Mutating a minibinder against ribonuclease P protein

The target is the protein component of ribonuclease P from Bacteroidota.

Target sequence: MSFTLGKEEKLKSKKLIEQLFIQGKRVKLYPFQVIYSEIDHDGDFPIKFAVSVPKRNVKMAVKRIRIKRVIREIYRLNKHKISENIHKKYMCMFIFMGKEELDYATMEISYLKLIDKFLTKIKNDEE

Starting minibinder: EDLEDAFMRYLSLDPEEVSAEEMERARQELLSFLRSLAAAGRGEVTVDIELVKEDGRGDEIVEWSANELIRIFQ

The two are predicted to dock like this:
Amino acid sequence: MSFTLGKEEKLKSKKLIEQLFIQGKRVKLYPFQVIYSEIDHDGDFPIKFAVSVPKRNVKMAVKRIRIKRVIREIYRLNKHKISENIHKKYMCMFIFMGKEELDYATMEISYLKLIDKFLTKIKNDEE
Amino acid sequence: EDLEDAFMRYLSLDPEEVSAEEMERARQELLSFLRSLAAAGRGEVTVDIELVKEDGRGDEIVEWSANELIRIFQ
């Protein structure tokens, strides 16, 4: 079992992200939002992952970088719990909607609660 | 209001929680704002998304200009 975040697991395509802007579904649980859409891709892992911290919410770049790294770390350590509970392939952009940094433990609890809500939504979508 | 504000406000709307009419109104409001930027000579102003690089060392930036967003949403 690998906890790495490989190239095929990263959402970087401008065209795919544009599709996400137009047709993506949302799941929200403050301070997080995920925008997601089903895609066809050939990667082994079923999710293409991106994280965004809007400048309007967190003005200092060093803080945005730290928040993104923490979210990426929590995702990377828990992504197999997500993949075990989905049956289609998705692109997912996670957005931090908070105005301030949170400590790791608080970020972890909040992010995993969002993930639980997301998996419930996916279960309904796939039925 | 600047471009990032308008764009993030639009992205915060959930198509499954608002009516199709509300979603269409929001799309048209975003387009109107973008077109006003272009008409004022500011069509090349961008919104960006900072992505984590593959190696975890800093960010990769993906940008859309107001002109590009007009083409996407019209």

All structures and outcomes here are computed, and none has been measured by experiment.

Problem. In the binder's first strand, I49 rests against target F21 and M93. What does I49Y do?

Solution. The mutant underperforms in silico, so the starting sequence remains the working design. Tyrosine keeps both partners and reaches target S52, but its larger, hydroxyl-bearing ring may suit this nonpolar patch less well.

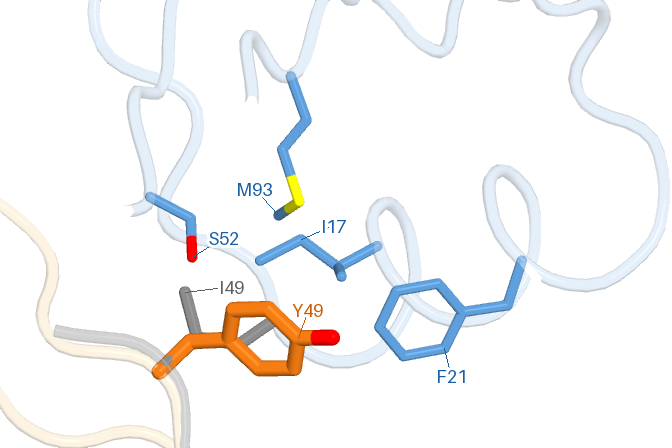
I49Y is shown with the old side chain in gray, the new in orange, and target I17, F21, S52 and M93 in blue. Here and below, any dashes link polar atoms that lie close in one sampled model; the text counts only contacts that most of the models share.

Problem. Binder Y10 grazes target F21 and R26, S12 makes a backbone hydrogen bond with target K28, and W64 lies across target K14, I17, E18 and F21, hydrogen bonding to E18. How does Y10M+S12T+W64F fare?

Solution. It is predicted to bind better and becomes the working design. In a shifted pose, M10 only brushes target R26, while T12 makes a backbone hydrogen bond with target Q33 and meets I95 and M97. F64 keeps tryptophan's packing partners without the hydrogen bond. The added nonpolar contact may help, though no single mutation can take the credit.

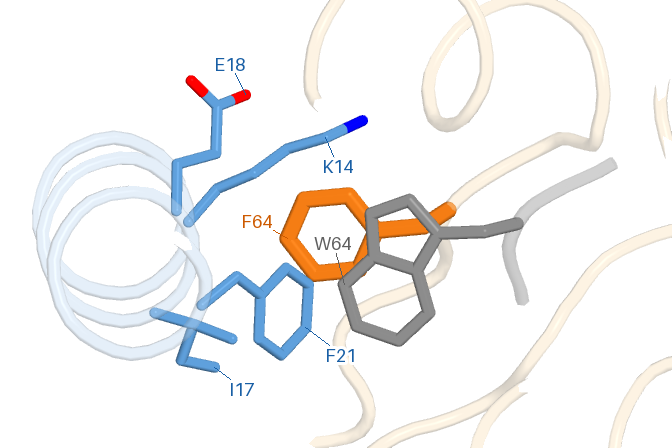
W64F is shown with target K14, I17, E18 and F21.

Problem. Binder F64 now covers target K14, I17, E18 and F21. What follows from F64E?

Solution. Predicted binding is much weaker. The pose moves, and E64 touches target I17 and hydrogen bonds to S13, while binder F7 and I49 lose target F21. A charged carboxylate probably cannot replace a ring over this hydrophobic surface.

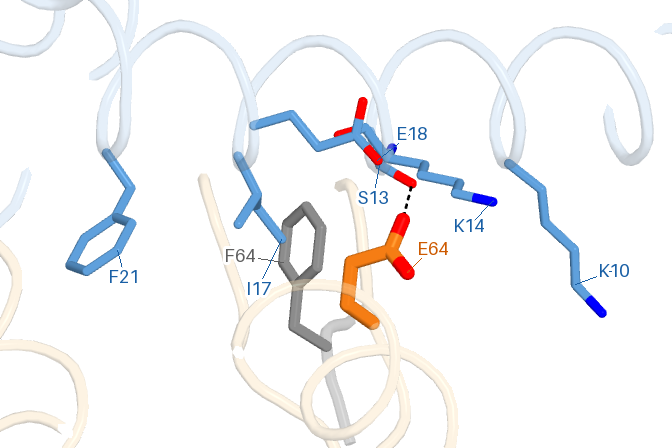
F64E is shown with target S13, K14, I17, E18 and F21.

Problem. Binder L11 contacts target F21 and I35, T12 contacts target I95 and M97, and V62 contacts target K14 and I17. What happens with L11Q+T12W+V62E?

Solution. The mutant greatly underperforms in silico. It cannot be placed reliably on the target, so contacts offer no explanation. Making two hydrophobic positions polar while enlarging another residue is a plausible cause.

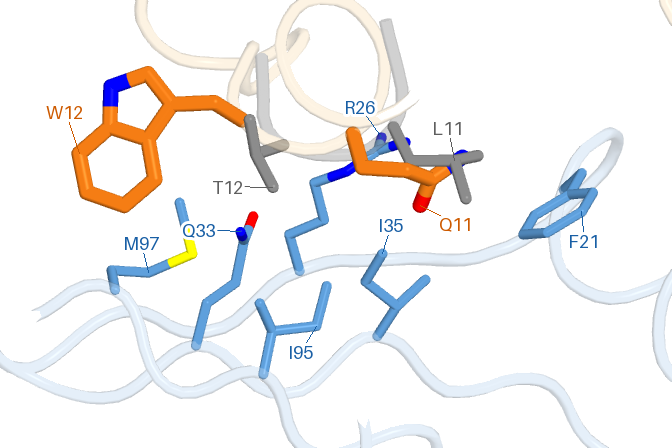
L11Q and T12W are shown with target F21, I35, I95 and M97.

Problem. Binder L13 makes a backbone hydrogen bond with target R26. In the third helix, E68 forms a salt bridge with target K14, and I72 meets target E18, F21 and I22. How does L13Y+E68Q+I72H compare?

Solution. It is predicted to bind far worse, and its position on the target is uncertain. Losing both a charge and an aliphatic side chain may matter, but the effects cannot be separated.

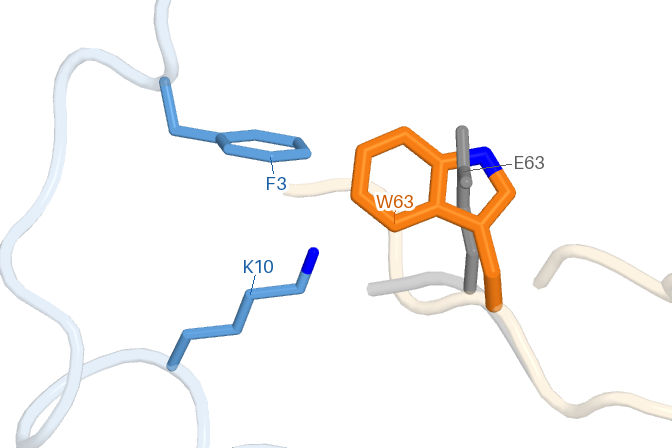
E63W is shown with target F3 and K10.

Problem. In the second strand, binder E60 touches target K10 and hydrogen bonds to S13. What is the effect of E60Q?And what of a separate mutant, E63W, tried on the same working design just before L13Y+E68Q+I72H, given that binder E63 makes only a backbone hydrogen bond with target K14?

Solution. E63W is predicted to bind far more weakly. Its backbone bond survives, but binder P15, I49 and E50 lose contacts with target R26, I17 and R72, respectively. The bulky ring may disturb the fit indirectly. E60Q also underperforms in silico, though less severely. Q60 only skims target K10 and S13, and binder E50 loses its salt bridge to target R72, suggesting that an acid at position 60 helps seat the strand beside target K10. Neither mutation is kept.

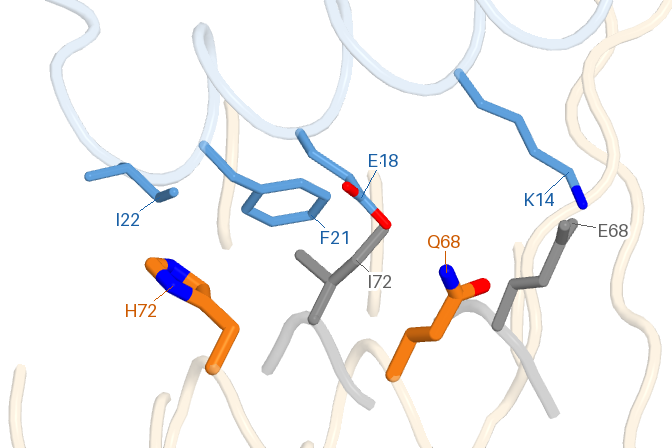
I72H and E68Q are shown with target K14, E18, F21 and I22.



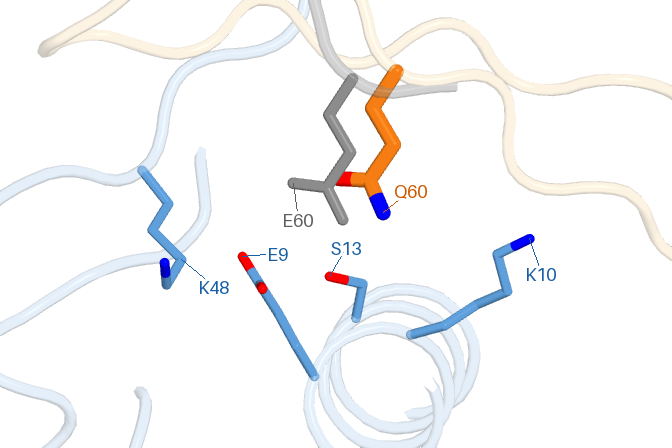
E60Q is shown with target E9, K10, S13 and K48.

Problem. Binder E4 leans on target K55, R9 grazes target R56, and I49 meets target I17, F21 and M93. What does E4R+R9N+I49M do?

Solution. It is predicted to bind much worse. N9 hydrogen bonds to target R56, but R4 sits near the positive target K68, and M49 loses target F21. Repulsion and poorer packing could both contribute.

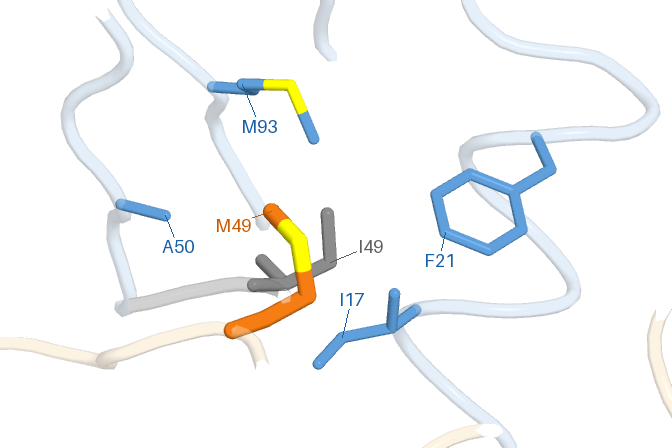
I49M is shown with target I17, F21, A50 and M93.

Problem. Binder L11 contacts target F21 and I35, V52 pairs its backbone with target F49 and touches R72, and L69 brushes target F21. How does L11Y+V52F+L69S fare?

Solution. It underperforms by a wide margin in silico, with no dependable pose to inspect. The new rings may crowd the interface, or serine may destabilize the binder's third helix.

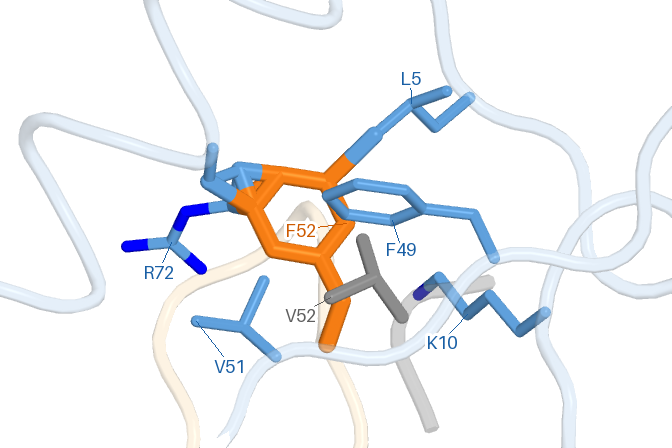
V52F is shown with target L5, K10, F49, V51 and R72.

Problem. In the first strand, binder L51 sits against target I17 and A50. What comes of L51F?

Solution. Predicted binding weakens sharply. F51 retains only target A50, and binder I49 also loses target I17. The rigid ring probably fits this space less well than leucine, although both are hydrophobic.

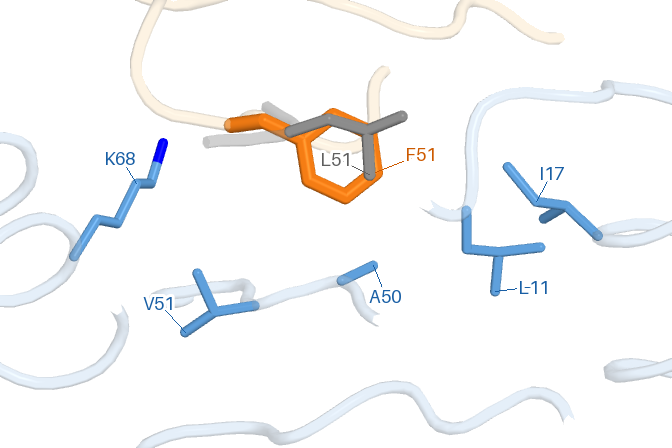
L51F is shown with target I17, A50 and V51, with the old binder overlaid on the new pose.

Problem. Binder loop residue E54 makes only glancing contact with target F45, I47 and K79. What about E54W?

Solution. The mutant is predicted to bind worse. W54 reaches target L5, K10, F49 and R72, but the pose shifts and binder M8 and T12 lose target I95. The local gain seems to come at the first helix's expense.

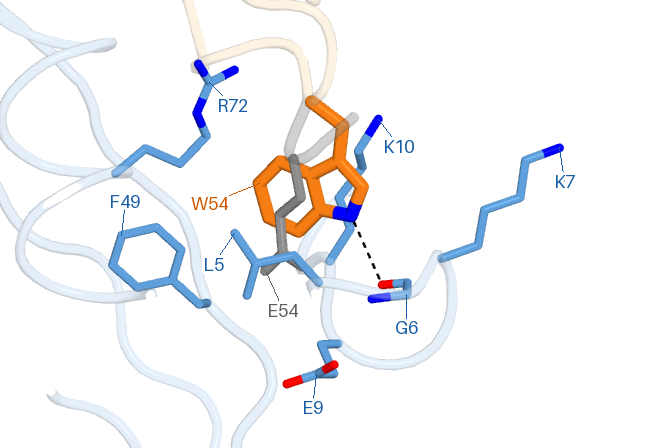
E54W is shown with target L5, K10, F49 and R72, with the old binder overlaid on the new pose.

Problem. In the loop after the first helix, binder D14 lies against target R26. How does D14T compare?

Solution. It strongly underperforms in silico. The binder repositions, T14 meets target K28, and binder T12 loses target I95 and its backbone bond with Q33. Aspartate may help hold the loop beside these basic target residues.

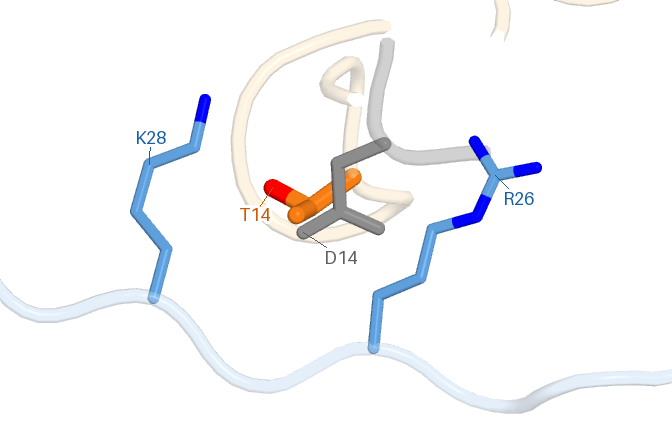
D14T is shown with target R26 and K28.

Problem. Binder E63 engages target K14 through a backbone hydrogen bond. What does E63S do?

Solution. It outperforms the working design in silico and is carried forward. The backbone bond remains, and the only new feature, binder R9 approaching the like-charged target R56, does not explain the gain. Together with E63W, the result suggests that a small side chain suits this position.

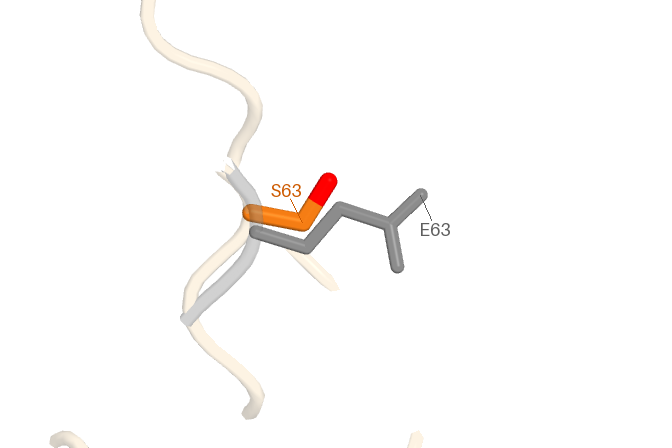
E63S is shown with no target residue near enough to draw.

Problem. Binder F7 touches target F21, L11 nestles against target F21, I35 and M93, and D14 meets target R26. What happens with F7L+L11D+D14W?

Solution. It is predicted to bind far more weakly. L7 keeps target F21, and W14 contacts target F21 and R26, but D11 hardly reaches the target. Exchanging a well-packed leucine for a charge is a likely cost, though it is not tested alone.

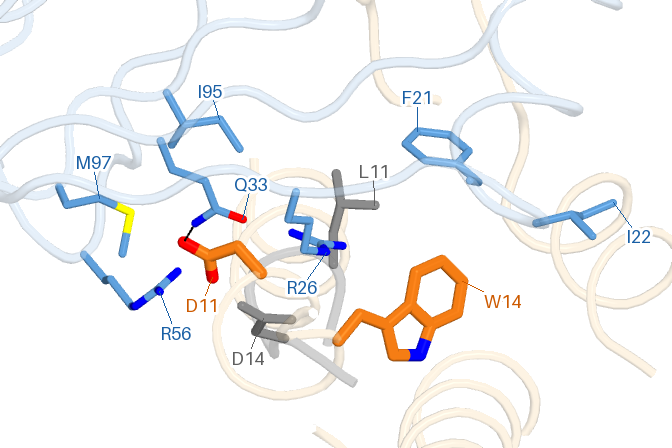
L11D and D14W are shown with target F21, R26, Q33 and I95.

Problem. Binder L11 contacts target F21, I35 and M93, E16 forms a salt bridge with target K121, and E54 touches target F45. How does L11V+E16R+E54M fare?

Solution. The mutant underperforms in silico. M54 adds target Y75 and K79, but V11 loses target I35 and M93, and R16 trades the salt bridge for a hydrogen bond to the backbone of target R26. Those losses may outweigh the additions.

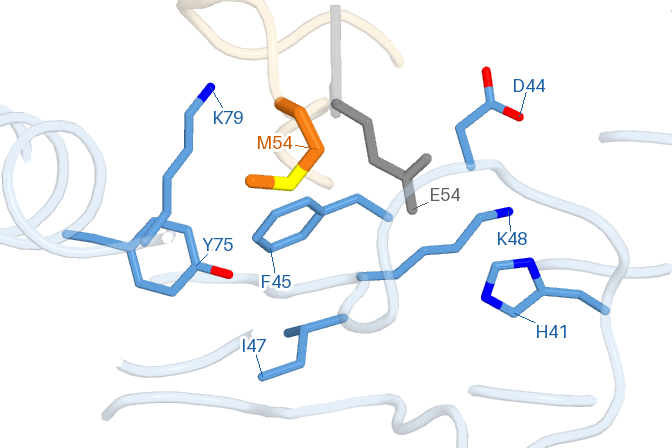
E54M is shown with target F45, Y75 and K79.

Problem. In the first helix, binder D5 touches target R56 and hydrogen bonds to its backbone. What is the effect of D5H?

Solution. Predicted binding is far worse. H5 still touches target R56 but loses the hydrogen bond, and binder D2 and E4 lose their salt bridges to target K55. A small acid probably helps anchor the helix to this basic loop.

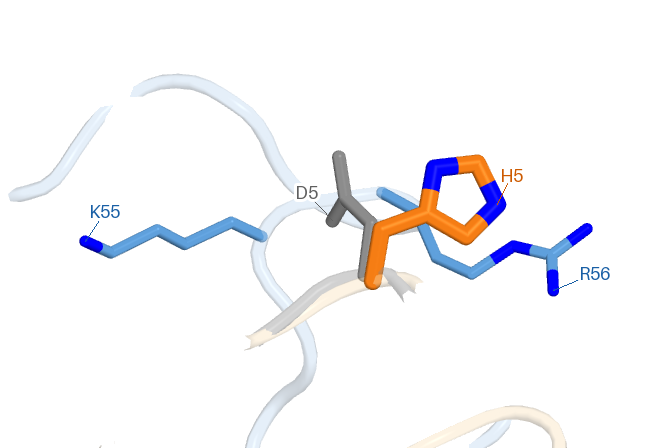
D5H is shown with target K55 and R56.

Problem. Binder L11 meets target F21, I35 and M93, E16 pairs with target K121, and F64 spans target K14, I17, E18 and F21. What does L11M+E16R+F64I do?

Solution. It is predicted to bind more weakly. M11 packs only against target F21, R16 lacks the salt bridge, and I64 keeps just target I17 and F21. Shape may matter as well as hydrophobicity, but the charge reversal could also be responsible.

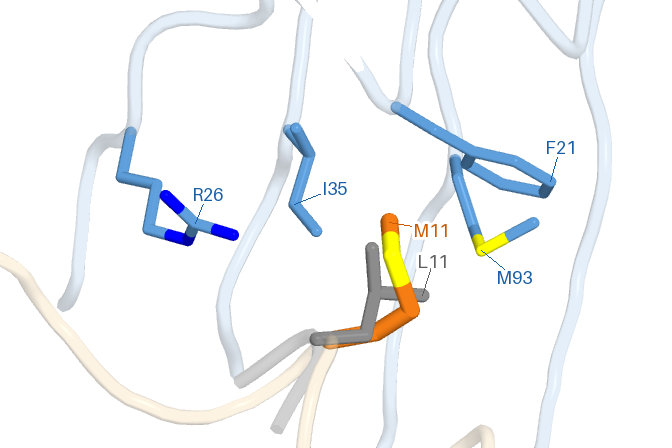
L11M is shown with target F21, R26, I35 and M93.

Problem. In the second strand, binder D59 forms a salt bridge with target R72. What follows from D59V?

Solution. The mutant is predicted to bind more tightly and becomes the working design. V59 rests against target R72, binder D14 gains a salt bridge to target K28, and binder R57 meets target R76 despite their like charges. Arginine has a nonpolar stem, and packing there, along with the other adjustments, may repay the lost charge pair.

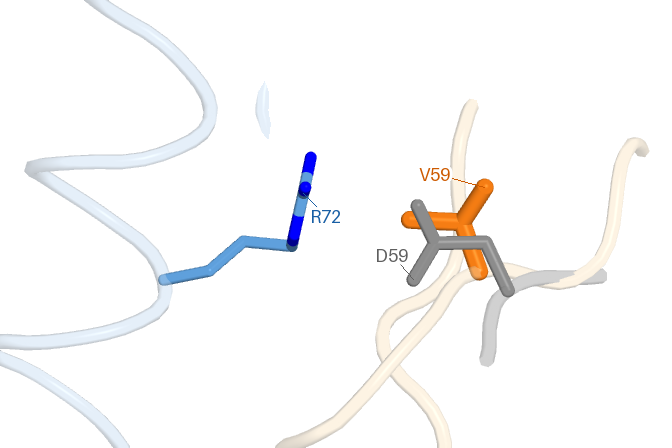
D59V is shown with target R72.

Problem. Binder L51 now lies against target M91. How does L51E compare?

Solution. It is predicted to bind much worse. The pose changes, E51 meets target K10 instead, and binder L11 loses target M93. Taken with L51F, this suggests that both leucine's shape and its nonpolar character matter.

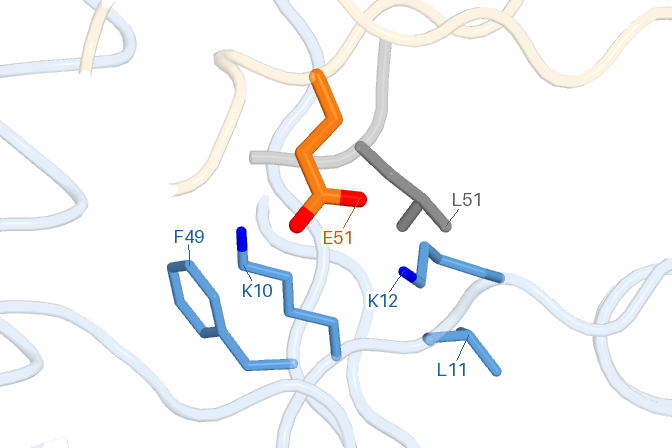
L51E is shown with target K10, L11, K12 and F49, with the old binder overlaid on the new pose.

The best design of the series carries Y10M+S12T+D59V+E63S+W64F. It is predicted to bind far better than the start, and its interface is modelled with confidence.

Final sequence: EDLEDAFMRMLTLDPEEVSAEEMERARQELLSFLRSLAAAGRGEVTVDIELVKEDGRGVEIVSFSANELIRIFQ

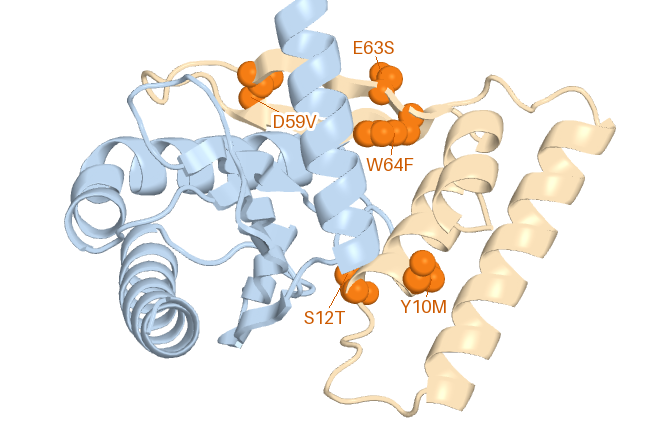
The final complex is shown with the target in pale blue, the binder in pale orange, and side chains that differ from the start as orange spheres.

The predictions favor a binder that covers the hydrophobic surface around target I17 and F21 with well-fitted nonpolar side chains: binder F7, L11, I49, V62, F64 and F73. Binder M8 and T12 extend that cover to target I95. Along the first strand, binder E50 and V52 pair their backbones with target V51 and F49, and leucine is preferred between them.

Around this core, the predictions favor acids near the target's basic residues, most clearly at binder positions 5, 14 and 60. Position 59 is an exception, where valine does better than aspartate, and position 63 does best with a small serine. The changes to avoid are larger rings at binder positions 49, 51, 54 and 63, and negative charge at 51 or 64. Replacing binder L11 also looks risky, although it is only ever changed alongside other residues.